Side-chain edits in a minibinder against a GSKIP domain-containing protein

The target was a GSKIP domain-containing protein from Agaricomycetidae.

Target sequence: MSTSFYHTELSKALSEQAFGLARFDICRSSSPHEATASVTLLEGRTIRITLTARGYQVRTASTDEDQIFESIEGLLQAVSPAYEGRRREALFSRLRSLS

Starting binder sequence: GDAYLNKLADEILELFNEKFKAIVAEVVAEVEEKNPGASPEEKPKLRAKNLRAKKKEALENGSAIKDKLKKYFPGKSDATLDAAAKEIAKL

In silico complex, binder last:
Amino acid sequence: MSTSFYHTELSKALSEQAFGLARFDICRSSSPHEATASVTLLEGRTIRITLTARGYQVRTASTDEDQIFESIEGLLQAVSPAYEGRRREALFSRLRSLS
Amino acid sequence: GDAYLNKLADEILELFNEKFKAIVAEVVAEVEEKNPGASPEEKPKLRAKNLRAKKKEALENGSAIKDKLKKYFPGKSDATLDAAAKEIAKL
């Protein structure tokens, strides 16, 4: 399977957010029109993130639909309070080292 | 002492959120304006490419963050604040 735009973009986007994730794995894709990743949040919960032409979406066991995020940051801010907390902790640590 | 560092952290986080929302809105509008004939398949690619480019430009510049740091750490050298701003911009 050749790597699609969505697979490459999802991989890049999640890599850029690694500071705020426990782990992620990009799933093999059978479609050039979407990419899916298994993402373990800092809370310990694992979600599936799908990227398509519409944007980023979370797939969970519940029928979770409709909220489209235009960025991975927006998605993570919405679903992972620890993501924002990690960003704040990292920022505060850097500021304290300056003081 | 930590009260002013918390205030600075809050200001920088607010800057991230405001700047990021503005960049996303700008990219969406620019893709529609400059590529009216682009297919539904091509527009997402243009948005992602342009979003990454604008985020990278913002990170490499770091000027808005540096201005905040300089206000709170006026005794630090310009080089120190510049390096810190660039590291903070990556968060």
């Amino acid at each position: 399977m050749s790597t699609s735009f969505y697979h490459t973009e999802l991989s890049k986007a999640l890599s850029e957010q690694a500071f705020g994730l426990a782990r992620f794995d990009i799933c093999r894709s059978s479609s050039p029109h979407e990419a899916t990743a298994s993402v373990t949040l800092l809370e310990g919960r694992t979600i599936r993130i799908t990227l398509t032409a519409r944007g980023y979406q979370v797939r969970t066991a519940s029928t979770d639909e409709d909220q489209i995020f235009e960025s991975i940051e927006g998605l993570l801010q919405a679903v992972s309070p620890a993501y924002e907390g990690r960003r704040r902790e990292a920022l505060f640590s850097r500021l304290r080292s300056l003081s | 002492g930590d009260a002013y560092l918390n205030k600075l952290a809050d200001e920088i986080l607010e800057l991230f959120n405001e700047k990021f929302k503005a960049i996303v809105a700008e990219v969406v509008a620019e893709v529609e304006e400059k590529n009216p004939g682009a297919s539904p398949e091509e527009k997402p690619k243009l948005r992602a490419k342009n979003l990454r480019a604008k985020k990278k430009e913002a990170l490499e510049n770091g000027s808005a963050i540096k201005d905040k740091l300089k206000k709170y750490f006026p005794g630090k050298s310009d080089a120190t604040l510049d390096a810190a701003a660039k590291e903070i911009a990556k968060l």

None of these binders was made or assayed; their structures and the effects on binding are all predictions.

1. The edit D2V left predicted binding unchanged. In the binder's first helix, Asp2 had rested against target Phe92 and formed a salt bridge with target Arg96. Valine kept the contact with the aromatic ring but had no charge to offer the arginine, and binder Ile12 also lost touch with target Leu95. The salt bridge apparently contributed little on balance. The starting design remained the parent sequence.

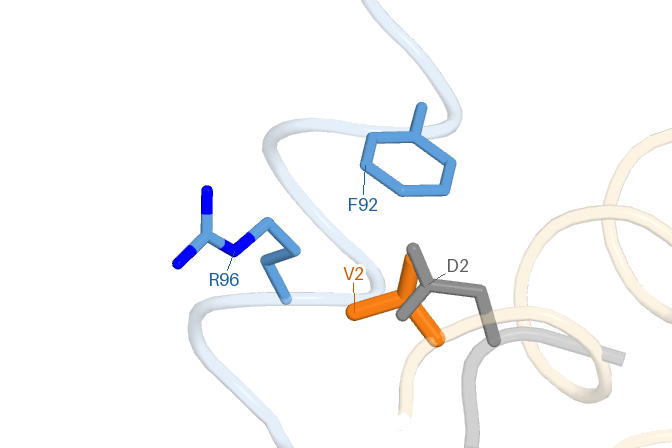
D2V beside target Phe92 and Arg96, with the old side chain in gray, the new one in orange and target residues in blue. Each close-up shows one of several predicted models, with close polar atoms joined by dashes; the description keeps to bonds found in a majority of the models.

2. With L51K, in the second helix, the modelled interaction was about as strong as before. Binder Leu51 had only grazed target Glu70, whereas lysine donated a hydrogen bond to that residue's backbone. Meanwhile, binder Ile12 drew away from target Leu95, and binder Phe20 from target Glu73. The new bond may have been offset by these losses, or worth little in itself. The edit was not kept.

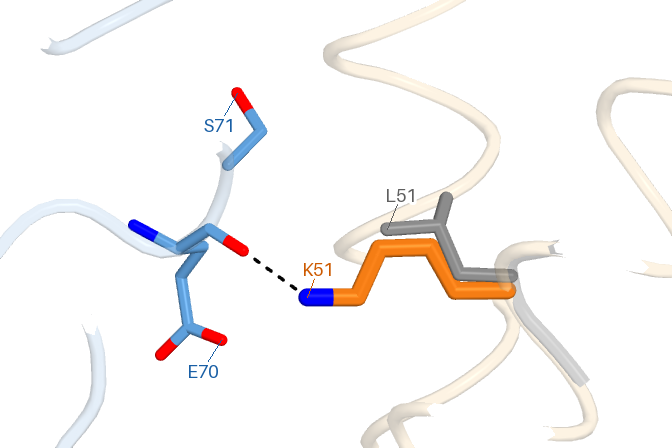
L51K with target Glu70 and Ser71.

3. P44L was predicted to boost binding greatly. Pro44, in the binder's second helix, had contacted only Ala53 of the target. Leucine kept that contact and extended to target Phe5, Tyr6 and Leu51, a largely nonpolar patch well suited to its hydrocarbon side chain. Elsewhere, binder Glu41 met target Tyr6, binder Val28 met target Glu70, and binder Asn17 gained a hydrogen bond to target Glu84. The hydrogen bonds from binder Arg47 to the backbone of target Ala53 and from the backbone of binder Leu91 to target Arg87 were lost, as was the contact of binder Ala48 with target Glu9. The gain probably came from a longer side chain engaging more of the target, and perhaps from removing proline, which lacks the amide hydrogen used in helical bonding. This variant became the parent sequence.

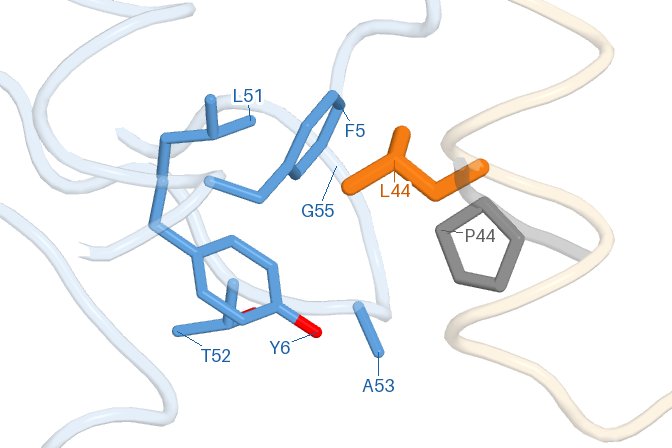
P44L among target Phe5, Tyr6, Leu51, Thr52, Ala53 and Gly55.

4. At the same position, L44R made no appreciable difference to predicted binding. Arginine still lay against target Phe5 and Ala53, but traded the contacts with Tyr6 and Leu51 for a salt bridge to target Glu70 and hydrogen bonds to the target backbone at Ala53, Arg54 and Glu70. Binder Arg47 also paired with Glu70, and binder Asn17 bonded to target Arg87. A long side chain could seemingly serve here through either nonpolar or mixed contacts. The parent sequence retained leucine.

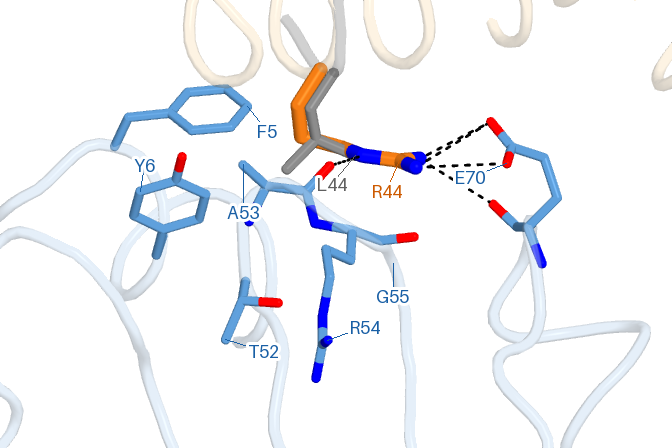
L44R with nearby target residues, including Phe5, Tyr6, Ala53, Arg54 and Glu70.

5. Predicted binding held steady after T80E, in the fourth helix. Binder Thr80 had been at the very edge of contact with target Leu98, and glutamate found no lasting partner. Binder Lys76 settled against Leu98 and binder Asn17 gained a hydrogen bond to target Arg87, without evident benefit. Position 80 seemed too peripheral for the added charge to matter, and threonine stayed.

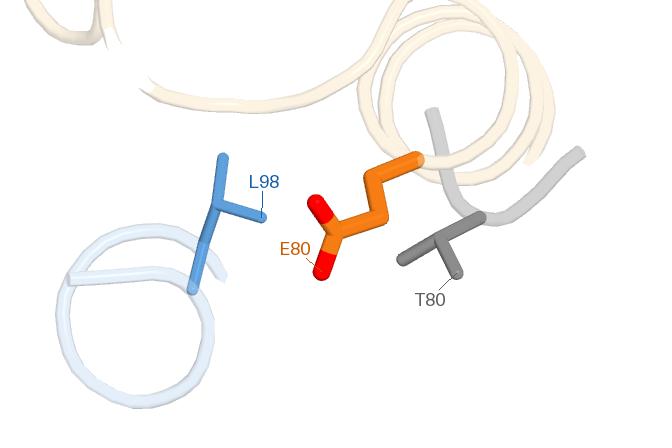
T80E near target Leu98.

6. The modelled interaction got stronger with F16R, in the first helix. Binder Phe16 had lain against target Arg87, and the new arginine did the same, bringing positive charges close together. Arginine side chains can stack despite their repulsion, but this contact did not readily explain the gain. Adjustments elsewhere may have contributed: binder Leu13 came against target Arg87, binder Ala48 regained target Glu9, and binder Lys55 added close packing to its salt bridge with target Glu73. F16R joined P44L in the parent sequence.

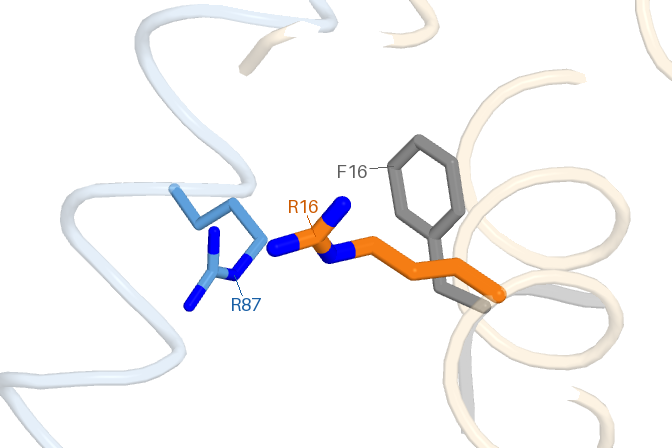
F16R alongside target Arg87.

7. Shortening a first-helix side chain by I12V neither improved nor reduced predicted binding. Binder Ile12 had spanned target Leu91 and Leu95, while valine, a carbon smaller, reached only Leu91. Binder Ile88 took up contact with Leu95, which may have compensated. Binder Leu13 shifted from target Leu91 toward Glu84, and the packing gained by binder Ala48 and Lys55 in the previous step lapsed, suggesting that it was dispensable. Isoleucine was retained.

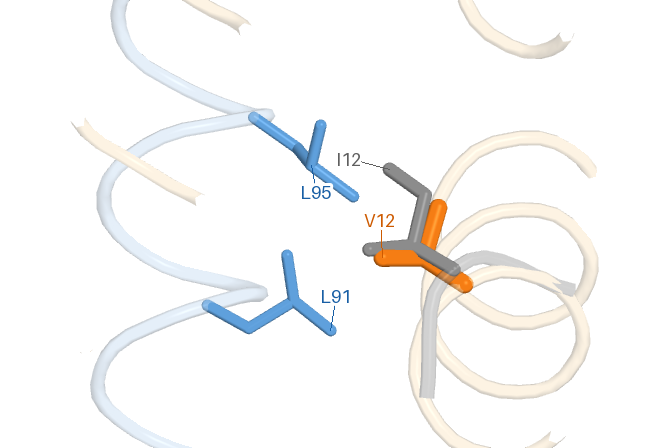
I12V with target Leu91 and Leu95.

8. L91A, at the binder's C terminus, left the modelled interaction essentially as it was. The binder's leucine had covered target Ala90 and Leu91, with its backbone accepting a hydrogen bond from target Arg87. Alanine made no persistent contact, and binder Arg16 also slipped off Arg87, although binder Asn17 gained a hydrogen bond there. Chain ends are often mobile, which might explain why the terminal contacts counted for so little. The edit was set aside.

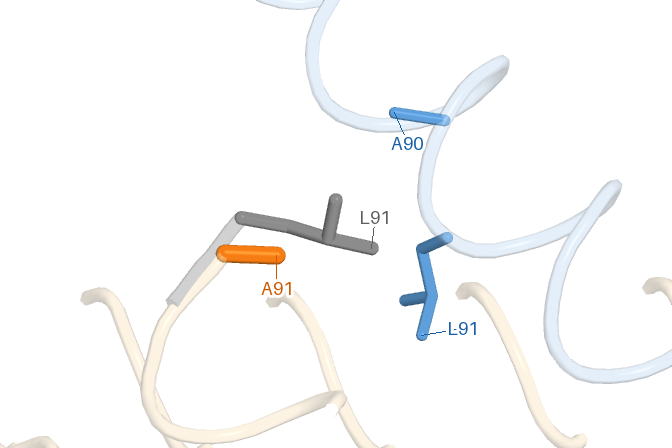
The binder edit L91A beside the target's Ala90 and Leu91.

9. After F20Q, predicted binding was unchanged. The ring of Phe20, in the binder's first helix, had leaned on target Ser71 and Glu73. Glutamine merely brushed them, and binder Lys55 no longer fitted closely against Glu73. Such polar residues offer a ring little hydrophobic surface, so there may have been little to lose. The parent sequence kept Phe20.

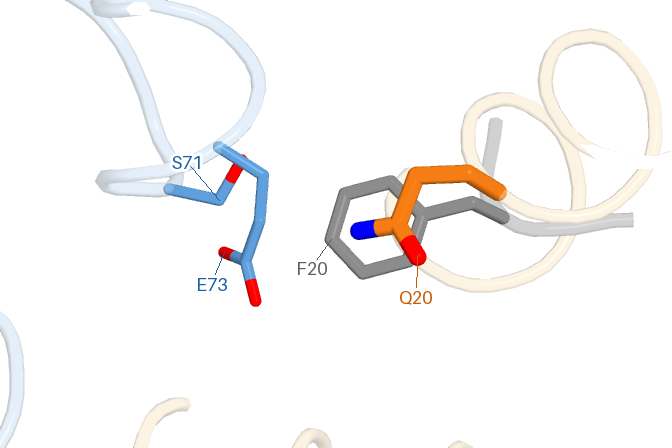
F20Q next to target Ser71 and Glu73.

10. R52S, in the second helix, was predicted neither to boost nor to diminish binding. Binder Arg52 had formed salt bridges with target Glu9 and Glu16 while lying against the like-charged target Lys12. Serine gave up the bridges and hydrogen-bonded to Lys12, and binder Lys55 took over the pairing with Glu16. Relief of repulsion and this substitute bridge plausibly balanced the loss. The edit was not carried forward.

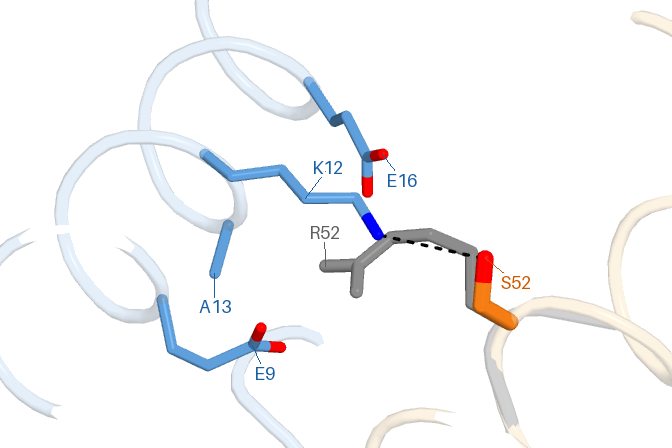
R52S facing target Glu9, Lys12, Ala13 and Glu16.

11. The fourth-helix edit E87Y produced no clear shift in predicted binding. Binder Glu87 had both lain along target Arg94 and paired with its charge. Tyrosine preserved the surface contact without the salt bridge, and farther away binder Glu41 gained a hydrogen bond to target Tyr6. An aromatic ring can sit comfortably against arginine, which may have made the exchange an even one. Glutamate remained in place.

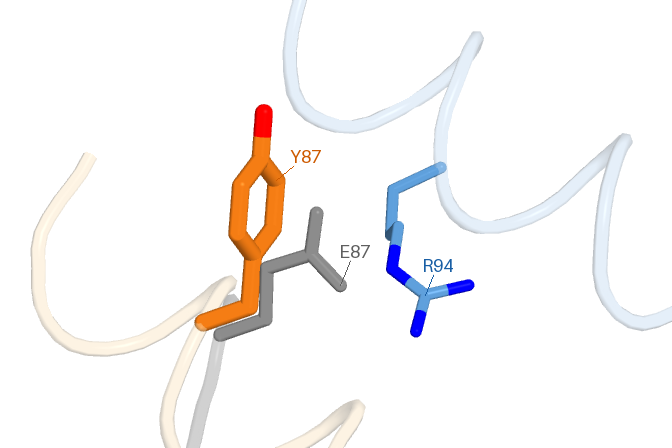
E87Y beside target Arg94.

12. With N6E, the modelled interaction grew neither stronger nor weaker. Asn6, in the binder's first helix, had hydrogen-bonded to target Arg88 through both side chain and backbone, and had touched target Phe92. Glutamate stayed against Phe92 and replaced the hydrogen bonds with a salt bridge. Since binder Asp10 already paired with Arg88, another acid perhaps had little to add. The parent sequence was left as it stood.

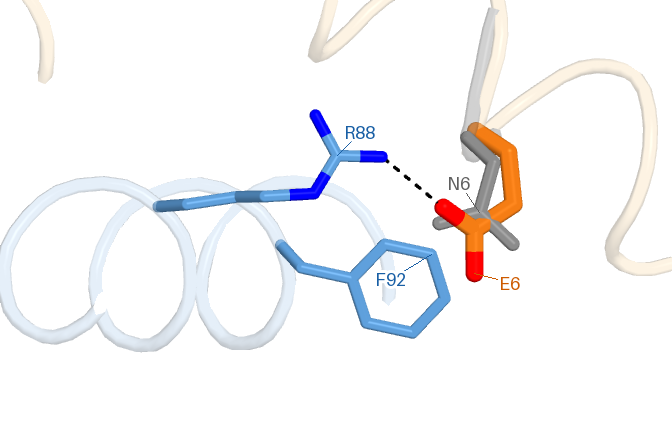
N6E with target Arg88 and Phe92.

13. N17D, also in the first helix, left predicted binding level with that of the parent sequence. Binder Asn17 had hydrogen-bonded to target Gln77 and Glu84. Aspartate kept the bond to Gln77 and formed a salt bridge with target Arg87, but placed its negative charge near Glu84. Binder Leu13 and Arg16 also lost their packing against Arg87. Gains and losses appeared to cancel on this surface of mixed charge, and the edit was dropped.

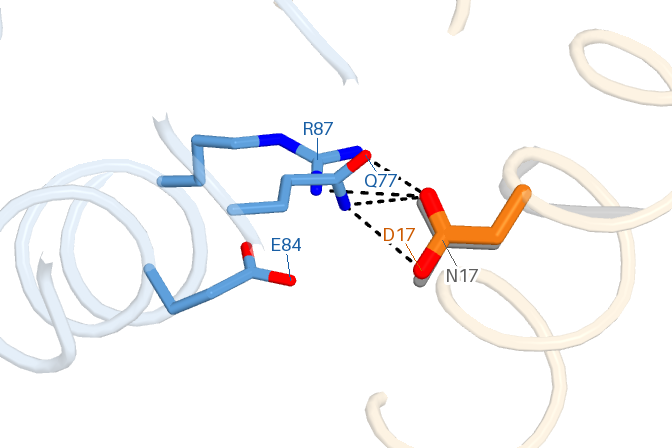
N17D among target Gln77, Glu84 and Arg87.

14. D2Y had no evident effect on predicted binding. Like valine in step 1, tyrosine maintained the binder's contact with target Phe92 and forfeited the salt bridge to target Arg96, and its larger ring found no additional partner. Acidic, branched and aromatic side chains thus all seemed acceptable at this end of the first helix. Asp2 was kept.

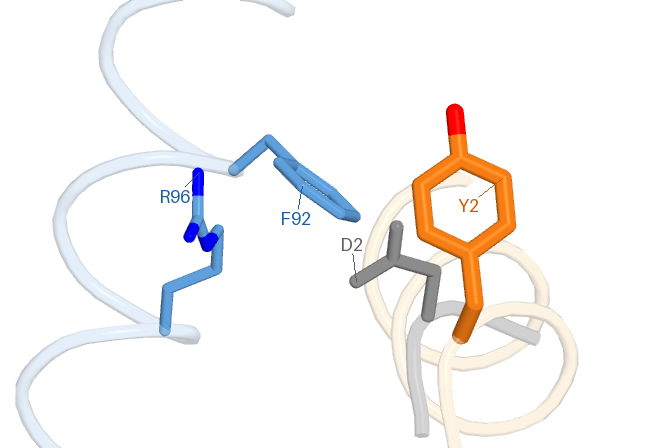
D2Y near target Phe92 and Arg96.

15. Removing a second-helix charge through E41Q did not alter the strength of the modelled interaction. Binder Glu41 had rested on target Tyr6, and glutamine, nearly identical in shape, did likewise with no changes elsewhere. The contact presumably depended on the body of the side chain more than on its charge. The edit was not adopted.

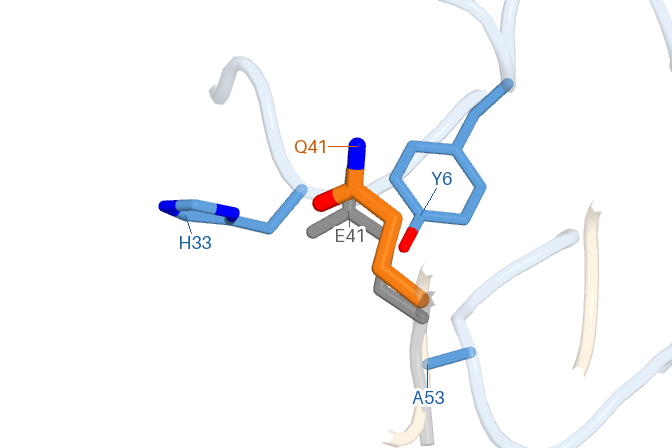
E41Q with target Tyr6, His33 and Ala53.

16. Predicted binding stayed about the same with L8M, in the first helix. Methionine covered target Leu95 as binder Leu8 had, consistent with a nonpolar site that accepted either side chain. Nearby, binder Leu5 lost touch with target Ser99, and binder Leu13 moved from target Leu91 toward Glu84, at no apparent cost. Leucine stayed in the parent sequence.

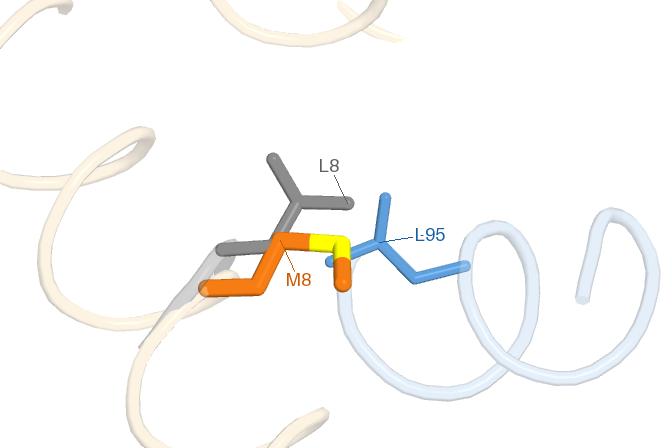
L8M beside target Leu95.

17. N17E gave a modelled interaction comparable to that of the parent sequence. Glutamate preserved the hydrogen bond that binder Asn17 had made to target Gln77 but lost the one to target Glu84, as expected of a carboxylate with no hydrogen to donate. Together with step 13, this suggested that the bond to Glu84 was not essential. Asparagine was retained.

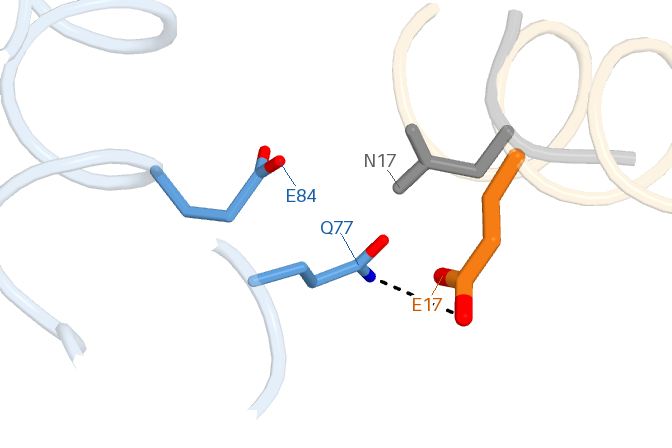
N17E with target Gln77 and Glu84.

18. Following E87Q, predicted binding was unchanged. Glutamine made a hydrogen bond to target Arg94 in place of the salt bridge and packing supplied by binder Glu87. As with tyrosine in step 11, a neutral partner for this arginine appeared to be sufficient. The edit was not kept.

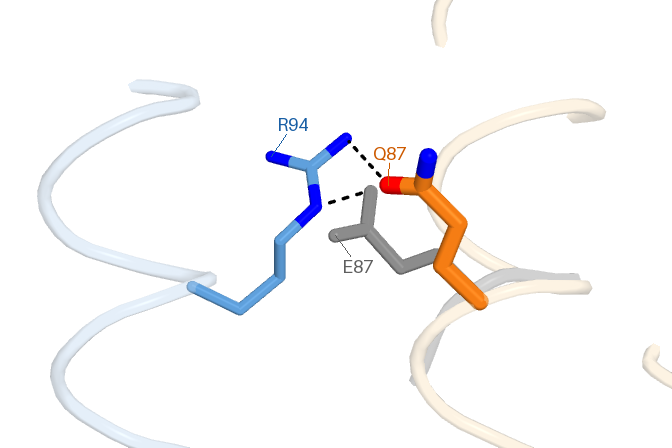
E87Q alongside target Arg94.

The best design overall was the parent sequence established in step 6. It carried P44L and F16R, and its predicted binding was much improved over that of the starting design.

Final binder sequence: GDAYLNKLADEILELRNEKFKAIVAEVVAEVEEKNPGASPEEKLKLRAKNLRAKKKEALENGSAIKDKLKKYFPGKSDATLDAAAKEIAKL

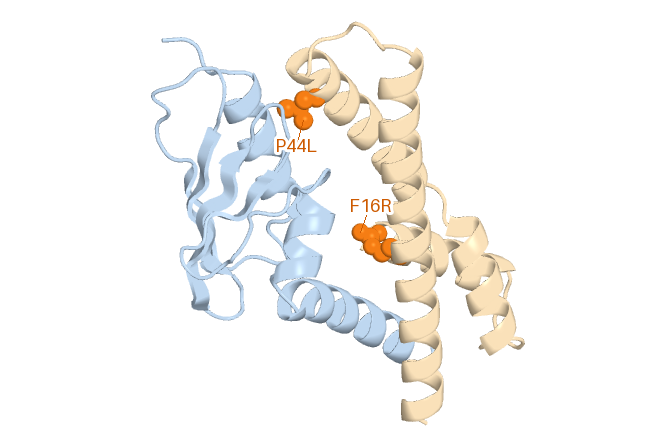
The whole final complex, with the target in pale blue, the binder in pale orange and the side chains that differ from the start as orange spheres.

Against this target, the predictions most strongly favored a long side chain at binder position 44, beside target Phe5 and Ala53. Leucine served by covering the nonpolar patch, and arginine did about as well with added polar contacts. At position 16, beside target Arg87, they favored arginine despite the like charges. Proline at 44 and, to a lesser degree, phenylalanine at 16 were the residues to avoid.

Much of the remaining modelled interface was nonpolar. Binder Leu5, Leu8, Ala9, Ile12, Leu13 and Ile88 covered the target helix around Leu91, Phe92 and Leu95, while binder Leu69, Phe73 and Ala84 gathered around target Leu98. Hydrophobic side chains appeared to suit these positions, although only 8 and 12 were varied, and only conservatively. Binder Asp10 and Lys55, also untested, supplied complementary charges to target Arg88 and Glu73, respectively. Adding or removing salt bridges at binder positions 2, 6, 17, 52 and 87 made little difference, so the predictions left room for either charged or neutral side chains there.